# A nanobody on the helical face of a pentatricopeptide repeat protein

The surface this nanobody covers is a largely hydrophobic patch of helices on a pentatricopeptide repeat-containing protein from Pentapetalae. The target sequence may be just one domain of that protein.

Target: MDENEVEPNVNTFKILISIYCGMGHWNNTYKYFTEMIEEKCLRPSESVYDMVLKQLRKAGQLRKHEELVEKMVDRGFASRSV

Starting nanobody: EVQLVESGGGLVQPGGSLRLSCAASGRTSSISIMAWFRQAPGQEREFVAGIVLSIRLPLYADSVRGRFTNSRDNSKNTLYLQMNSLRAEDTAVYYCAAVSSYDYFGVGKPEGYAYWGQGTLVTVSS

In silico complex, binder last:
Amino acid sequence: MDENEVEPNVNTFKILISIYCGMGHWNNTYKYFTEMIEEKCLRPSESVYDMVLKQLRKAGQLRKHEELVEKMVDRGFASRSV
Amino acid sequence: EVQLVESGGGLVQPGGSLRLSCAASGRTSSISIMAWFRQAPGQEREFVAGIVLSIRLPLYADSVRGRFTNSRDNSKNTLYLQMNSLRAEDTAVYYCAAVSSYDYFGVGKPEGYAYWGQGTLVTVSS
Repeated sequence: MDENEVEPNVNTFKILISIYCGMGHWNNTYKYFTEMIEEKCLRPSESVYDMVLKQLRKAGQLRKHEELVEKMVDRGFASRSV
Repeated sequence: EVQLVESGGGLVQPGGSLRLSCAASGRTSSISIMAWFRQAPGQEREFVAGIVLSIRLPLYADSVRGRFTNSRDNSKNTLYLQMNSLRAEDTAVYYCAAVSSYDYFGVGKPEGYAYWGQGTLVTVSS
């Protein structure tokens, strides 16, 4: 299998997002999450979504947190909580 | 069941270069991530660089990005760390680490790694 160009799938984004989120690289976390949902139109799993939101909130990254919630709701991938 | 052996450490002047090697042996086919950590006296182990083998993704700490490059010899299960433009603050014992799990959240944390080498000392001093 040659990897010259392989279209990213859900698993590829899960790996990227998990890595950068765990390393505290919030710009890359946001970048790959938004690429996944907006450019590739792929739905993140609930576990990936919950992990990212939890870590952003814990780290005080509240603007990125709210922007990702808005994007997920706008795409119909999540509901707004109360 | 996985053994890691580092080599290539030594004394070098600021601005100099070194290449570290980490040879993996044993049940290496299940390794999913290999990484370099370093530890200066009185400090905790710090992530330096790594590679996620399944997607061939290289990772670097911000402090070394642009100066260090990791690469892999797939025929020998050897991870290399080319260290350029070395600075005094790069002085540390460098450890190779590996894990066979898929917990990617822990890539940058020492606790995420099951196998460790003995370390190789890098001293950057004028």

Residues are numbered sequentially along each chain, without an antibody numbering scheme. All structures and binding changes here come from a model's assessment of each variant's interface, not from measurements.

At the start, the binder's CDR2 loop lies across the target's Ile15, Leu16, Ile19 and Tyr20. CDR3 shares Ile15 and Ile19 and extends to Gly22, Met51 and Gln55, while the framework meets Met23. Each step mutates the template, meaning the best nanobody so far.

## CDR3 and its surroundings

Q: What happens in step 1, with Tyr104 to Glu and Phe105 to Asn?

A: Predicted binding is reduced. In the template, Tyr104 rests on the target's Ile15 and Ile19, and Phe105 on its Gly22, Met51 and Gln55. The variant has no reliable placement, plausibly because charged and polar groups replace rings on a greasy surface. Neither mutation is kept.

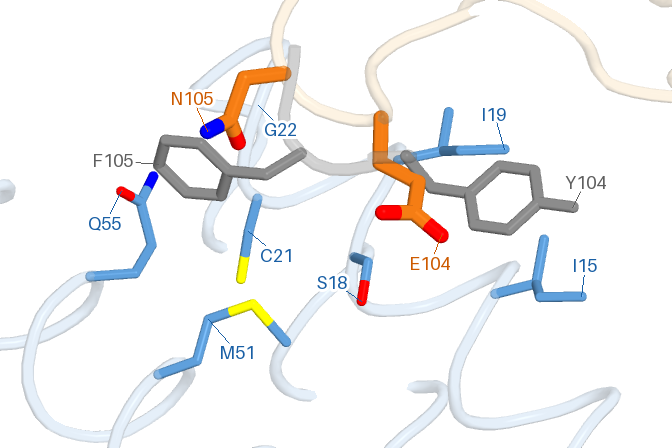
Tyr104 to Glu and Phe105 to Asn near the target's Ile15, Ile19 and Met51, with old side chains gray, new ones orange and target residues blue. Only one of the repeated predictions is pictured each time, with dashes for its possible hydrogen bonds; the description keeps to bonds found in a majority of the models.

Q: What does Gly108 to Ile do in step 2?

A: Computed binding goes up. Glycine only grazes the target's Met23, whereas isoleucine sits against it, probably burying more hydrophobic surface. Ile108 joins the template.

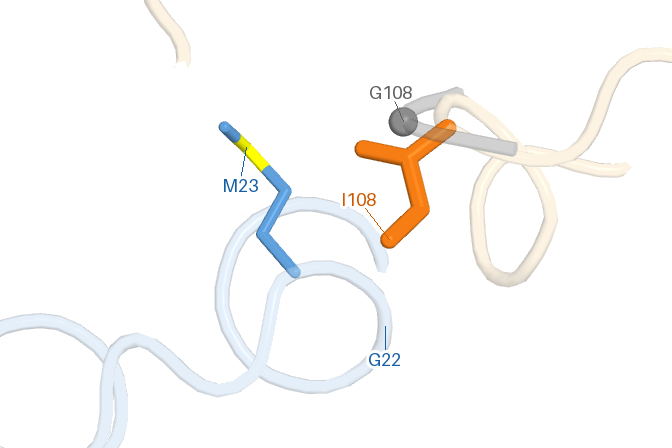
Gly108 to Ile beside the target's Gly22 and Met23.

Q: How does step 3 fare, with Ile55 to Met, Tyr104 to Val and Ile108 to Trp?

A: Predicted binding is sharply reduced. The original residues cover the target's Ile15, Leu16, Ile19 and Met23, but the model cannot settle on a position for the variant. All the replacements are hydrophobic, so shape may matter as well as greasiness. The template stays.

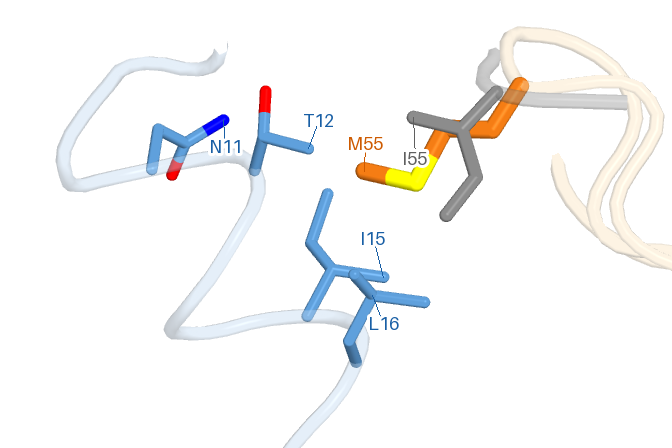
Ile55 to Met, overlaid on the template's pose, near the target's Ile15 and Leu16.

Q: What follows from Tyr104 to Gly, Phe105 to Tyr and Val107 to Gly in step 4?

A: The variant is predicted to bind far more weakly and is dropped. Its placement is uncertain. The glycines remove the ring over the target's Ile15 and Ile19 and a light touch on Ile19 and Met23, and may also loosen the loop. Tyrosine adds a hydroxyl to a ring that in this template also meets the target's Cys21.

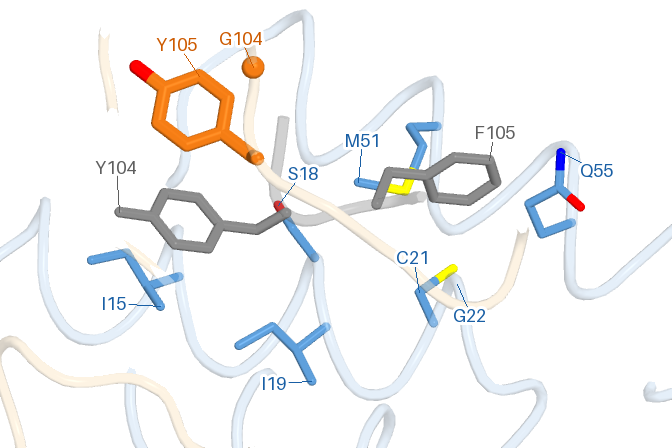
Tyr104 to Gly and Phe105 to Tyr, overlaid on the template's pose, near the target's Ile15, Ile19 and Cys21.

## CDR2 and the neighbouring aromatic pair

Q: What is the effect of Leu57 to Ile in step 5?

A: Computed binding goes down, so leucine stays. Leucine reaches the target's Leu16 and Tyr20, but isoleucine holds only Leu16, and the binder's Val52 shifts from Ile19 to Ile15. Branching closer to the backbone may change how CDR2 sits.

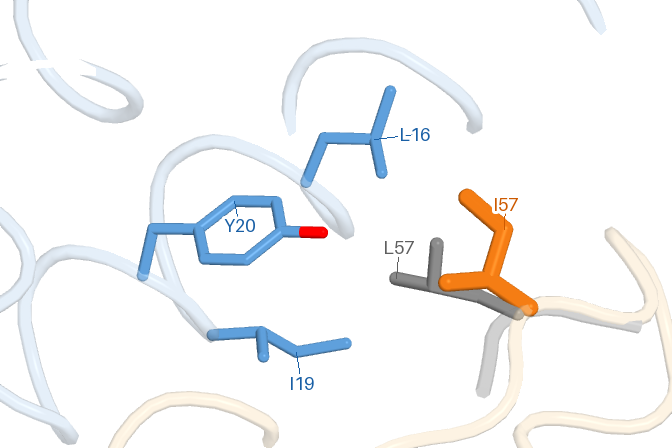
Leu57 to Ile among the target's Leu16, Ile19 and Tyr20.

Q: Step 6 combines Ser54 to Arg, Ile55 to Leu and Tyr104 to Trp. What results?

A: Predicted binding is essentially unchanged, and the template stands. Tryptophan covers the target's Ile15 and Ile19 as tyrosine does, suggesting room for a larger ring. Arg54 merely brushes the target's Asn11 and Ile15, and Leu55 keeps Ile15 but not Leu16. The binder's Val52 also loses Ile19 and its Leu57 loses Tyr20, so gains and losses may cancel.

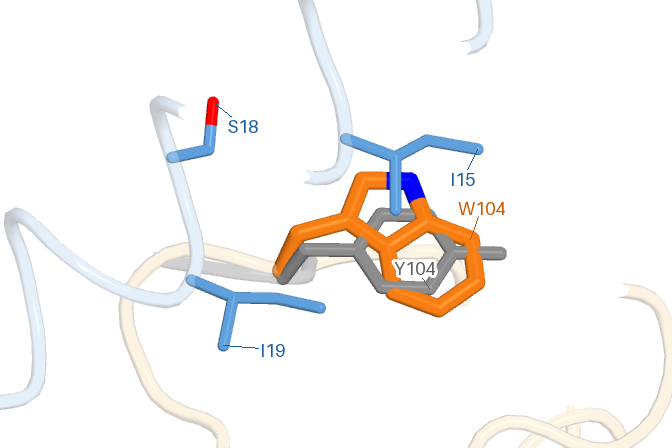
Tyr104 to Trp against the target's Ile15, Ser18 and Ile19.

Q: What about Tyr104 to Ser with Phe105 to Tyr, in step 7?

A: Computed binding falls steeply, no convincing pose emerges, and the pair is discarded. Serine is probably too small and polar to cover the target's Ile15 and Ile19, though the new hydroxyl at 105 could share the blame.

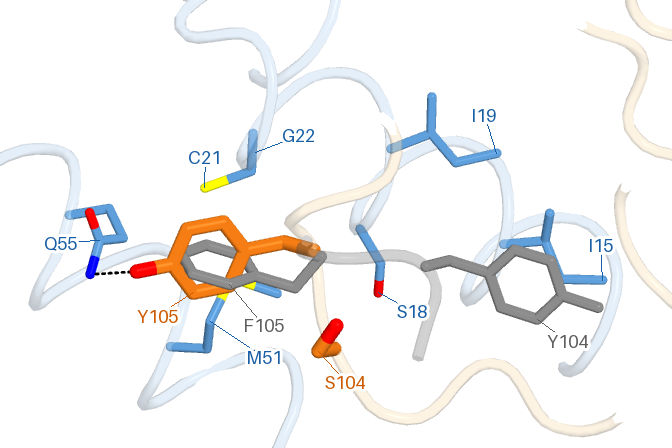
Tyr104 to Ser and Phe105 to Tyr near the target's Ile15, Ile19 and Met51.

Q: What does Ser54 to Thr do in step 8?

A: Predicted binding holds about level. Both residues only skim the target's Ile15, so the extra methyl group seems to find little to do. Serine is retained.

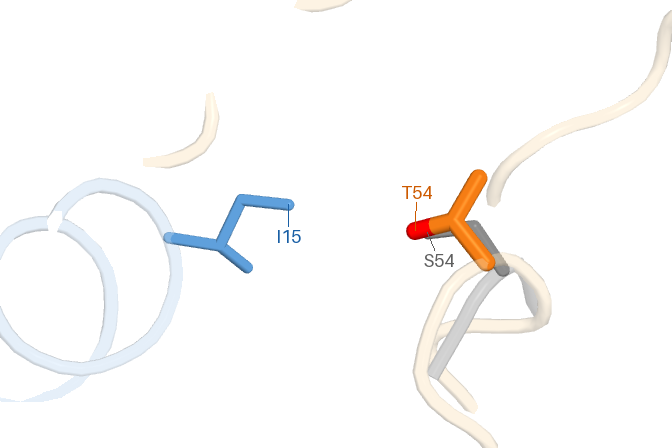
Ser54 to Thr beside the target's Ile15.

Q: How do Ile55 to Val and Leu59 to Arg fare in step 9?

A: This variant is predicted to bind much more weakly and is set aside. The model cannot place it with confidence. Valine shortens the side chain lying on the target's Ile15 and Leu16, while arginine brings a charge to where leucine meets Ile19. Either could be costly.

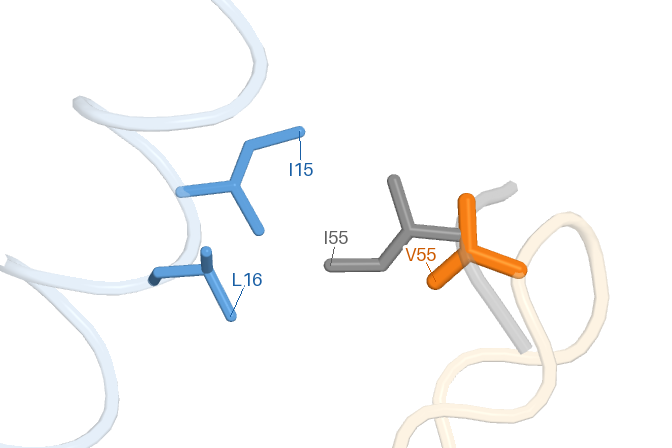
Ile55 to Val, overlaid on the template's pose, near the target's Ile15 and Leu16.

## Both loops along the target helix

Q: What comes of step 10, with Tyr104 to His, Phe105 to Tyr and Val107 to Leu?

A: Predicted binding is greatly reduced, with no dependable pose, and nothing is kept. Histidine offers the target's Ile15 and Ile19 a smaller, more polar ring. Tyrosine and leucine add bulk near its Cys21 and Met23, respectively. Their effects cannot be separated.

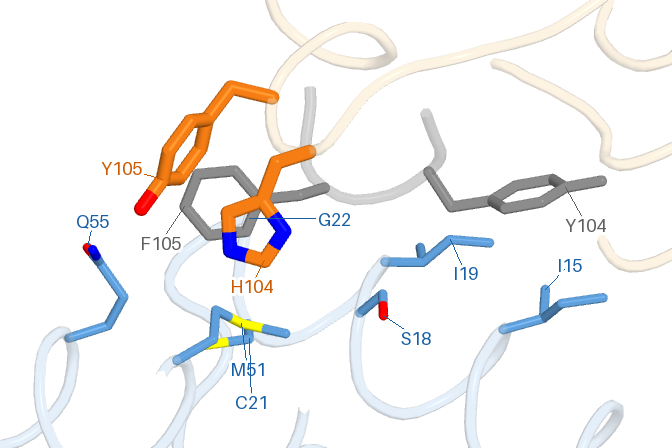
Tyr104 to His and Phe105 to Tyr, overlaid on the template's pose, near the target's Ile15, Ile19 and Cys21.

Q: What happens with Leu57 to Pro in step 11?

A: Computed binding goes down a long way, and leucine stays. The variant's position is unresolved. Proline lacks leucine's reach toward the target's Leu16 and Tyr20, and it constrains the backbone. Together with step 5, this suggests that leucine's particular shape matters here.

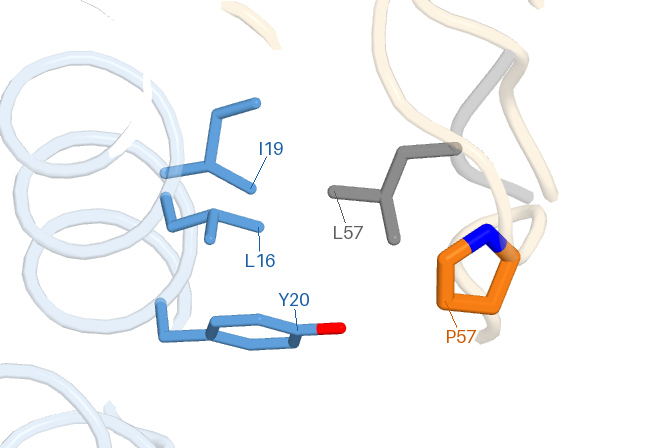
Leu57 to Pro, overlaid on the template's pose, near the target's Leu16, Ile19 and Tyr20.

Q: Step 12 brings Leu59 to Tyr, Tyr104 to Phe and Phe105 to His. How does it do?

A: It is predicted to bind far more weakly, has no trustworthy pose, and is rejected. Phenylalanine at 104 is chemically a mild change. Likelier causes are a bulky tyrosine crowding the target's Ile19 or a polar histidine facing its Met51, but neither is tested alone.

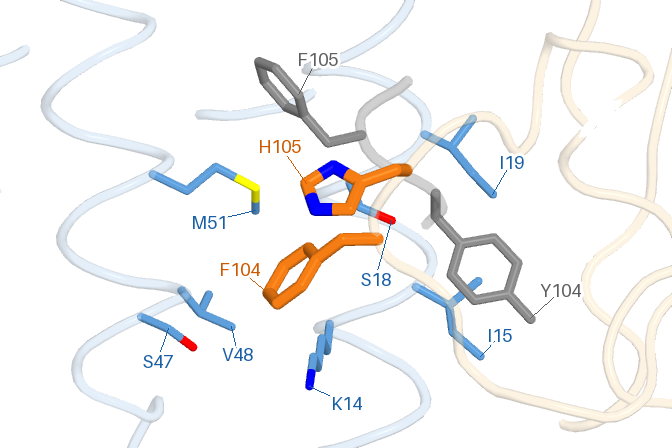
Tyr104 to Phe and Phe105 to His near the target's Ile15, Ile19 and Met51.

Q: What do Val52 to Tyr, Phe105 to Val and Ile108 to Lys do in step 13?

A: Predicted binding drops heavily, leaving the template as it is. Without a firm pose, the causes are guesses: tyrosine may crowd the target's Ile19, valine may fail to span from Cys21 to Gln55, and lysine puts a charge near Met23.

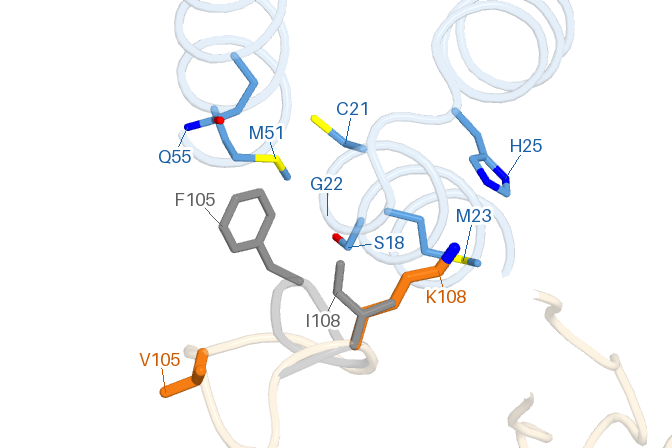
Phe105 to Val and Ile108 to Lys, overlaid on the template's pose, near the target's Cys21, Met23 and Gln55.

Q: And step 14, with Val52 to Ile, Tyr104 to Leu and Phe105 to Tyr?

A: Computed binding goes far down, the placement is doubtful, and the mutations are dropped. Residues 52 and 104 both contact the target's Ile19 in the template, and both stay hydrophobic but change shape. Tyrosine at 105 always arrives alongside a loss of Tyr104, so its own cost remains unknown.

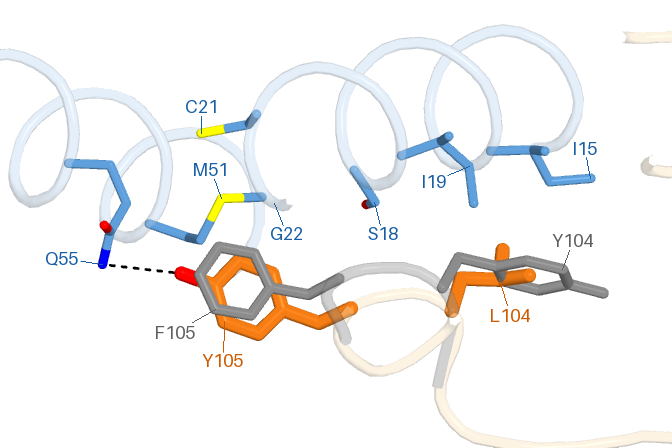
Tyr104 to Leu and Phe105 to Tyr near the target's Ile15, Ile19 and Met51.

## In and around the contact patch

Q: What follows from Ser101 to Gly and Tyr102 to Asp in step 15?

A: Predicted binding is improved, and both mutations enter the template. Neither CDR3 position touches the target consistently, before or after, but the binder's Val107 now rests on the target's Ile19. The pair may act indirectly by reshaping the loop.

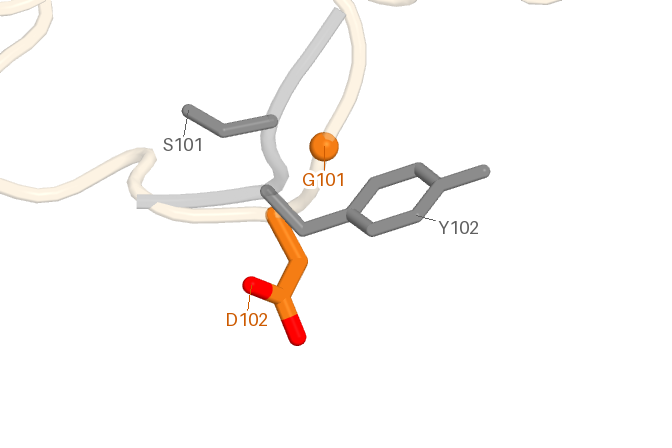
Ser101 to Gly and Tyr102 to Asp, with no target residue close enough to draw.

Q: What is the result of Ile31 to Leu, Ile55 to Leu and Val99 to Thr in step 16?

A: The variant is predicted to bind more tightly and becomes the template. Leu55 covers the target's Ile15 and Leu16 just as isoleucine does. Positions 31 in CDR1 and 99 in CDR3 make no lasting target contact in either form. The contacts do not explain the gain, and no single mutation can be credited.

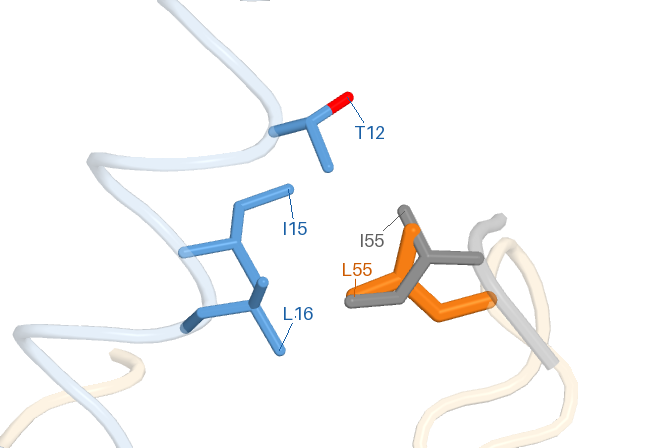
Ile55 to Leu beside the target's Thr12, Ile15 and Leu16.

Q: What do Ser32 to Asn and Gly112 to Ala do in step 17?

A: Computed binding barely moves, and the pair is not adopted. Neither the CDR1 nor the CDR3 position engages the target steadily. The binder's Val52 and Val107 both lose the target's Ile19, a reminder that a lost contact need not change the prediction.

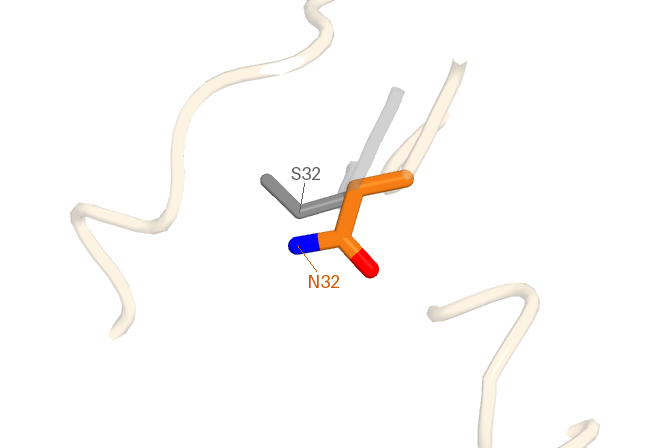
Ser32 to Asn, with no target residue near enough to show.

## What this surface wants

The best design is the template from step 16. It carries Ile31 to Leu, Ile55 to Leu, Val99 to Thr, Ser101 to Gly, Tyr102 to Asp and Gly108 to Ile. It is predicted to bind far more tightly than the start, with moderate confidence in the modelled interface.

Final nanobody: EVQLVESGGGLVQPGGSLRLSCAASGRTSSLSIMAWFRQAPGQEREFVAGIVLSLRLPLYADSVRGRFTNSRDNSKNTLYLQMNSLRAEDTAVYYCAATSGDDYFGVIKPEGYAYWGQGTLVTVSS

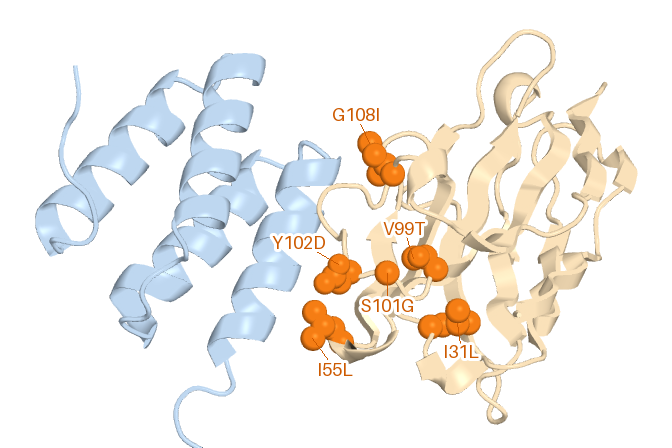
The final complex, with the target pale blue, the binder pale orange and side chains that differ from the start as orange spheres.

The predictions favor close-fitting hydrophobic cover centred on the target's Ile19. In the final model, the binder's Val52, Leu59, Tyr104 and Val107 surround it, with Leu59 and Val107 also reaching Met23. Leu55 covers the target's Ile15 and Leu16, Leu57 meets Tyr20, and Phe105 spans Cys21, Gly22, Met51 and Gln55. The framework's Asp62 adds a hydrogen bond to the target's His25.

On the binder, the predictions favor leucine at 57, leucine or isoleucine at 55, aliphatic side chains at 52, 59 and 107, a large aromatic at 104 and phenylalanine at 105. Isoleucine is preferred to glycine at 108, although it is not among the final model's contacts. Position 54 appears tolerant, and loop residues away from the target are worth varying.

They disfavor proline or isoleucine at 57. They also argue against adding charge to the hydrophobic patch or giving up the large rings at 104 and 105, though those warnings rest on mutations made in combination.